# Side-chain swaps in a minibinder against a plasmid mobilization protein

The target was a plasmid mobilization protein from *Endozoicomonas*, possibly a single domain of it.

Target sequence: MESIKKTQIKIRVSIEKKAEIKATAEALNSSMSEFILAKVDHTELPRPMSDFEREQLRLISEIGNRLNILVKKVNNNSRPDDVYLQIVIEAVDEFIRYVINRDQ

Starting binder sequence: SEEELQKILYPAEYLVRKAAKRFIKKHPEEVPEDLLKDFEETEREFEEFKKKFLKKYDLTEEEALEIVREFKRRQ

Here is the predicted structure of the unmutated complex.
Amino acid sequence: MESIKKTQIKIRVSIEKKAEIKATAEALNSSMSEFILAKVDHTELPRPMSDFEREQLRLISEIGNRLNILVKKVNNNSRPDDVYLQIVIEAVDEFIRYVINRDQ
Amino acid sequence: SEEELQKILYPAEYLVRKAAKRFIKKHPEEVPEDLLKDFEETEREFEEFKKKFLKKYDLTEEEALEIVREFKRRQ
């Protein structure tokens, strides 16, 4: 969907302030225009992942890959190794305690 | 038994995929592209597994969700 812009605003700022605004907008994965307008409208931009959220994503990815190996074996009418299955399920139990049950 | 294995594997995969979908929705531009590709490729395999699982054990979607709830409760 295209948005139609009808006019523009030009502001003069110091070189240092422009760099600060640009760096902050980039940290929020936003253009400088989007960042400035969000502040004016009191609208929150999507926040970058915290270190905790990055760790959760890493765990999701690792556990997901290991589960997929098991799913592929079942889809191909093969039985997964019981020891490997137990190890993966224990990792899922840990994951549920730290990630799924805290789904805020 | 094969049934016991799949009644463990299905809810585990379901919950991990649910968590992944939530993260992708919450942080769409920060999820690495290779992870998005992996997630999309494995979605097809999970859907195949789900269809076979429901058919093989004569389960409805709601019965499968109850298996997920029981699995989560035991954690």

Every structure and every verdict on binding came from prediction rather than measurement.

## 1. L9→F

The first step swapped L9, which lay in the binder's first helix against target L70 and V71. Given L9→F, the model expected greatly diminished binding. No reliable pose emerged, perhaps because a rigid ring could not fit where leucine had. The starting design remained the baseline.

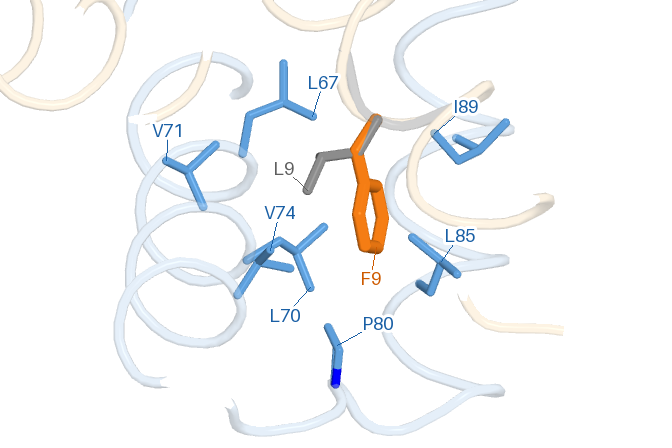
L9→F overlaid on the baseline pose near target L70 and V71, with the old side chain gray, the new one orange and target residues blue. These views use one predicted model apiece and draw its polar contacts as dashes; only those that persist from model to model count as bonds in the text.

## 2. P32→F

The binder's loop residue P32 only grazed target L57. In prediction, P32→F seemed highly unfavorable to binding, and it was dropped. The complex could not be modelled confidently. Proline restricts the backbone, so its contribution may have been to shape the loop.

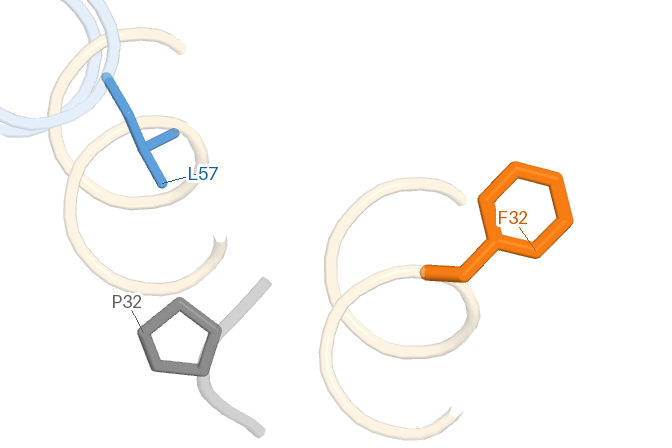
P32→F overlaid on the baseline pose beside target L57.

## 3. D38→A

D38, in the binder's second helix, made marginal contact with target N65. Scoring D38→A suggested much poorer binding, so aspartate stayed. The variant had no dependable pose, and the loss of so faint a contact did not explain the result.

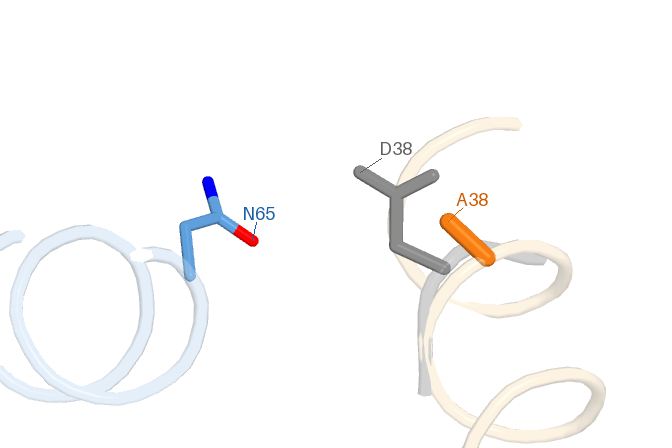
D38→A overlaid on the baseline pose beside target N65.

## 4. V16→Y

V16, in the binder's first helix, rested on target L67 and F95. The V16→Y variant showed improved predicted binding and became the baseline. Tyrosine kept both contacts, reached target I60, I63 and G64, and hydrogen-bonded to the I60 backbone. Its ring probably filled space that valine had left open beside the glycine, while its hydroxyl found a polar partner. Elsewhere, binder E13, A20 and V31 gained contacts, while A12 lost one, K26 a salt bridge and E45 a hydrogen bond.

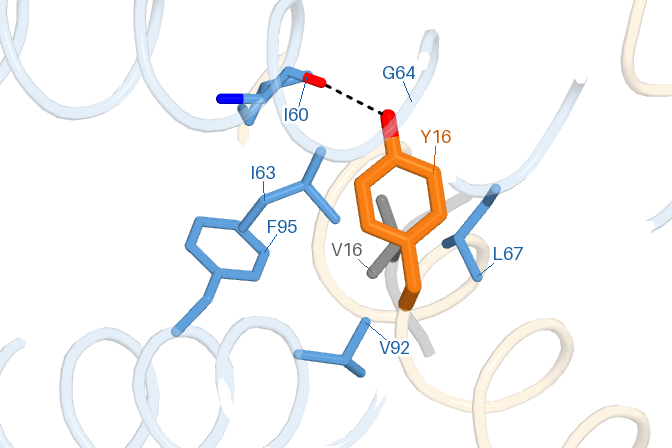
V16→Y among target I60, I63, G64, L67 and F95.

## 5. F49→L

F49, in the binder's second helix, lay against target V71 and V74. Given F49→L, the model expected sharply diminished binding, and the baseline stood. No trustworthy pose was obtained. Leucine, though also hydrophobic, may have been too short to cover the two valines.

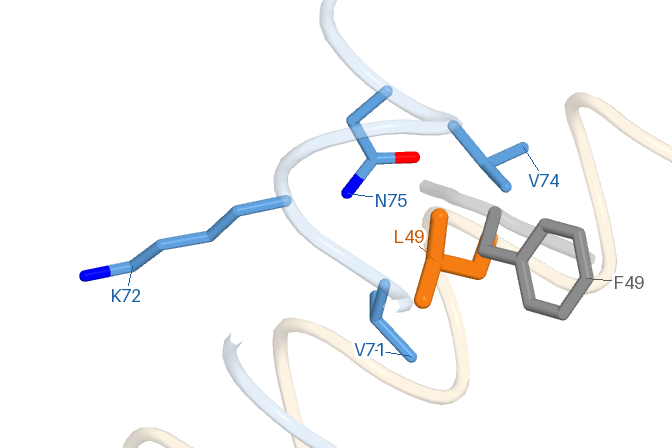
F49→L overlaid on the baseline pose near target V71 and V74.

## 6. H27→F

In the baseline, the binder's loop residue H27 touched target E53. The swap H27→F appeared favorable to predicted binding and was carried forward. Phenylalanine contacted target R47 and M49 as well as E53. A nonpolar ring plausibly suited the methionine and the aliphatic stems of the charged residues, and the gain came even though binder K26 now lay near the like-charged R47.

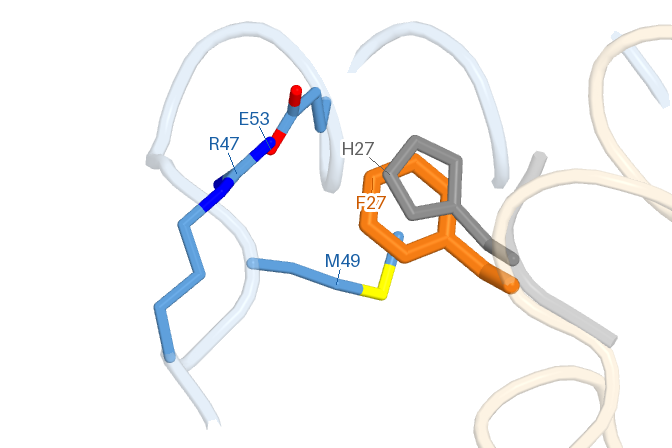
H27→F beside target R47, M49 and E53.

## 7. E45→P

E45, in the binder's second helix, leaned on target K72 and formed side-chain and backbone hydrogen bonds with target N75. Scoring E45→P suggested far poorer binding, and the swap was discarded. Proline retained the K72 contact and the backbone bond but lost the side-chain bond, while binder A19 parted from target I100. Removing a negative charge beside lysine may have been costly, and proline may also have strained the helix.

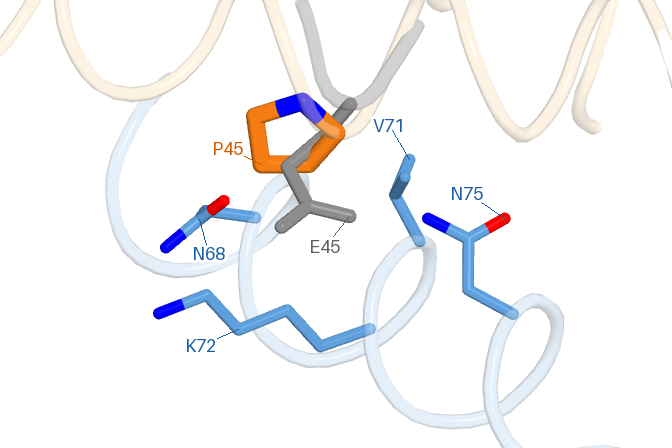
E45→P beside target K72 and N75.

## 8. T42→F

T42, also in the binder's second helix, contacted target N68. The T42→F variant showed essentially unchanged predicted binding, so threonine was retained. The ring additionally reached target G64 and N65. Binder F39 met target I60 and binder E41 formed polar bonds with N68 and K72, while binder V31 left target L57. The added contacts brought no evident benefit, possibly because burying polar amides under a ring offered little.

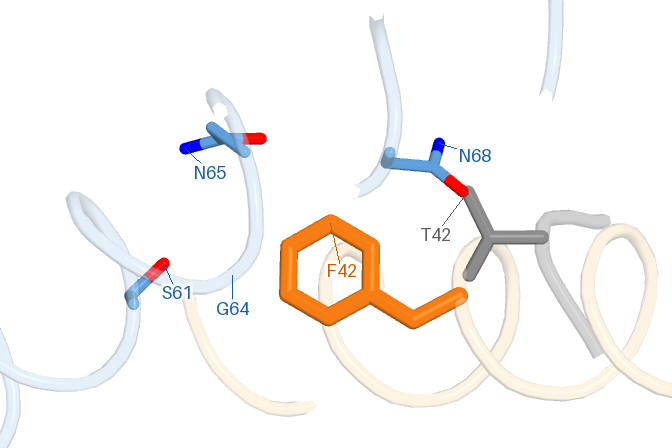
T42→F near target G64, N65 and N68.

## 9. Y16→G

Binder Y16 lay against target I60, I63, G64 and L67 and hydrogen-bonded to the I60 backbone. Given Y16→G, the model expected severely diminished binding, and tyrosine was kept. No confident placement was found. Glycine removed the whole side chain and tends to loosen helices, either of which could have contributed.

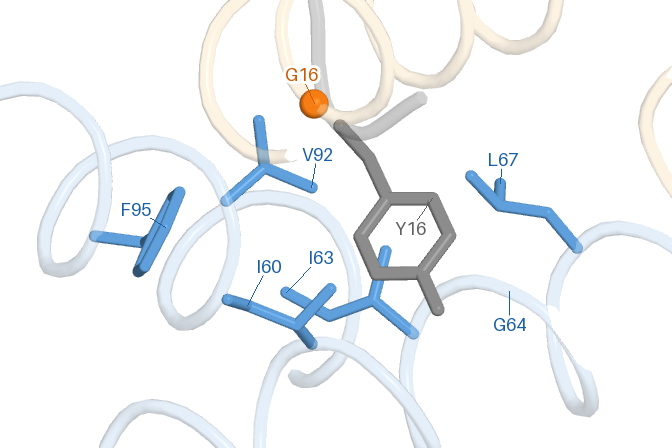
Y16→G at the site formed by target I60, I63, G64 and L67.

## 10. F49→L

This swap was revisited in a baseline that now carried F27. Binder F49 covered target V71 and V74 and made a backbone hydrogen bond with target N75. Once again, F49→L seemed strongly unfavorable to predicted binding and was rejected. Leucine held no persistent target contact. Binder L5 and L9 picked up V74, but binder T42 lost N68, among other shifts. The neighbors apparently could not make up for the reach of the aromatic ring.

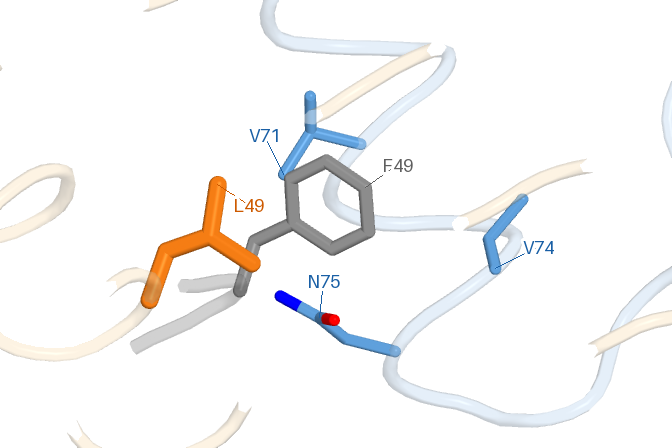
F49→L near target V71, V74 and N75.

## 11. L9→W

Binder L9 still sat against target L70 and V71. Scoring L9→W suggested much poorer binding, leaving the baseline unchanged. As with phenylalanine, no reliable pose emerged, consistent with a site that accommodated aromatic rings poorly.

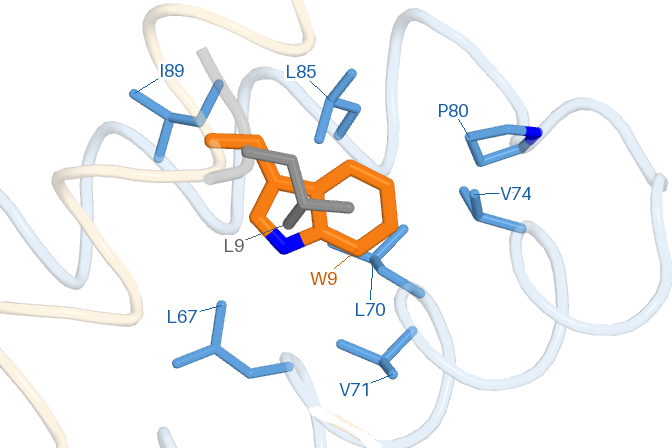
L9→W overlaid on the baseline pose near target L70 and V71.

## 12. T42→L

Binder T42 had target N68 as its one partner. The T42→L variant showed greatly reduced predicted binding and was not adopted. Leucine touched G64 as well as N68, while binder A19 and F71 lost target I100 and I89, respectively. Because the larger phenylalanine had been tolerated, neither bulk nor hydrophobicity alone explained the decline, and its cause remained unclear.

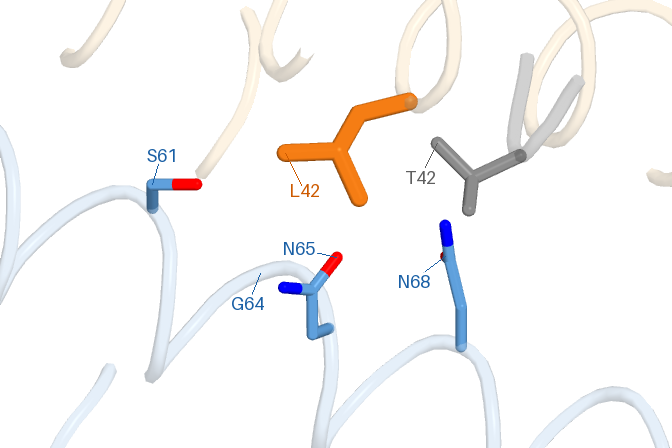
T42→L near target G64 and N68.

## 13. L9→I

This step exchanged binder L9, the partner of target L70 and V71, for its isomer. Given L9→I, the model expected far weaker binding, so leucine stayed. Isoleucine kept both partners and added target V74 and L85. Elsewhere, binder L35 moved from target L57 to I60, and binder A19 and Q75 lost contacts. Branching nearer the backbone may have altered how the helix sat. Together with the aromatic swaps, this suggested a preference for leucine's particular shape.

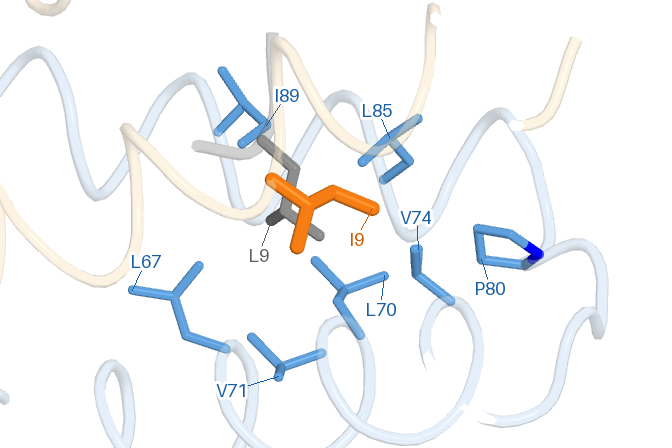
L9→I among target L70, V71, V74 and L85.

## 14. F27→N

Binder F27 spanned target R47, M49 and E53. In prediction, F27→N seemed very unfavorable to binding, and phenylalanine was retained. The variant could not be placed with confidence. The order of phenylalanine, histidine and then asparagine suggested that this patch favored a broad, nonpolar ring.

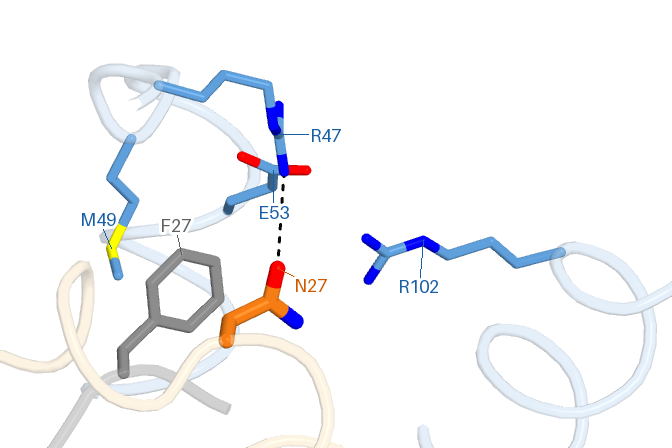
F27→N overlaid on the baseline pose near target R47, M49 and E53.

## 15. E45→R

Binder E45 lay against target K72 and hydrogen-bonded to target N75. Scoring E45→R suggested far poorer binding, and the baseline held. There was no dependable pose. Arginine would have put a positive charge beside the lysine, and, like proline, it removed a carboxylate that appeared to suit this site.

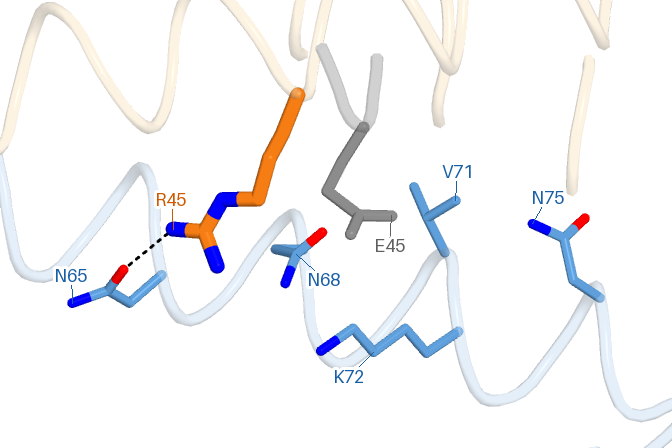
E45→R overlaid on the baseline pose near target K72 and N75.

## 16. E30→F

The binder's loop residue E30 touched target M49. The E30→F variant showed improved predicted binding and became the baseline. The ring contacted target R47, M49 and E53. Binder K26 no longer lay close to R47, while binder F23 lost M49 and A19 lost I100. Better nonpolar cover of the methionine, and the removal of a negative charge near E53, may both have helped.

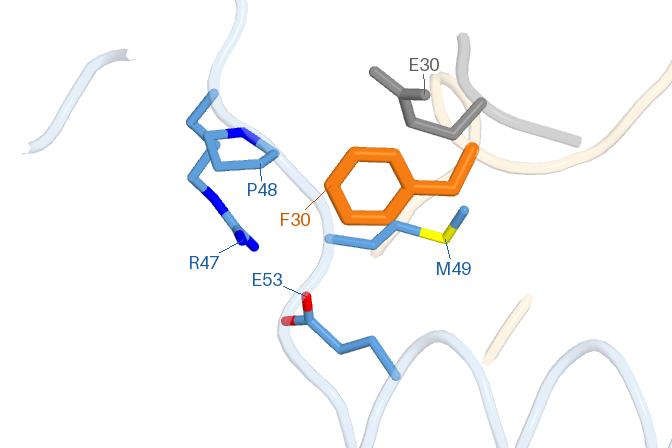
E30→F beside target R47, M49 and E53.

## What the predictions favored

The best design carried V16→Y/H27→F/E30→F. Its modelled interface was confident, and its predicted binding was far better than that of the starting design.

Final binder sequence: SEEELQKILYPAEYLYRKAAKRFIKKFPEFVPEDLLKDFEETEREFEEFKKKFLKKYDLTEEEALEIVREFKRRQ

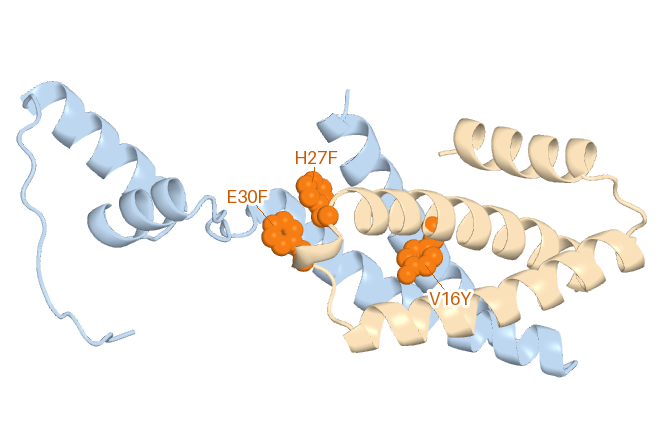
The final complex, with the target pale blue, the binder pale orange and the side chains changed by V16→Y/H27→F/E30→F as orange spheres.

The predictions favored close-fitting hydrophobic side chains along the target's helical surface. Target L70 and V71 were best served by leucine at binder position 9, and target V71 and V74 by phenylalanine at position 49. Tyrosine at position 16 combined broad packing, from target I60 to L67 and F95, with a backbone hydrogen bond. Near target R47, M49 and E53, phenylalanine was preferred at binder positions 27 and 30, although in the final model F30 touched all three and F27 only E53.

Among polar contacts, glutamate was favored at binder position 45, beside target K72 and N75. The salt bridge from binder R22 to target D103 persisted but was never tested, nor was the packing of binder L5, I8, L15, F23 and L35. Position 42 accepted threonine or phenylalanine, but not leucine.

The changes to avoid, by prediction, were aromatic rings or isoleucine at binder position 9, smaller side chains in place of the rings at 16, 27 and 49, and proline or arginine at 45. P32 and D38 were also best retained, since a faint contact did not make a residue safe to swap.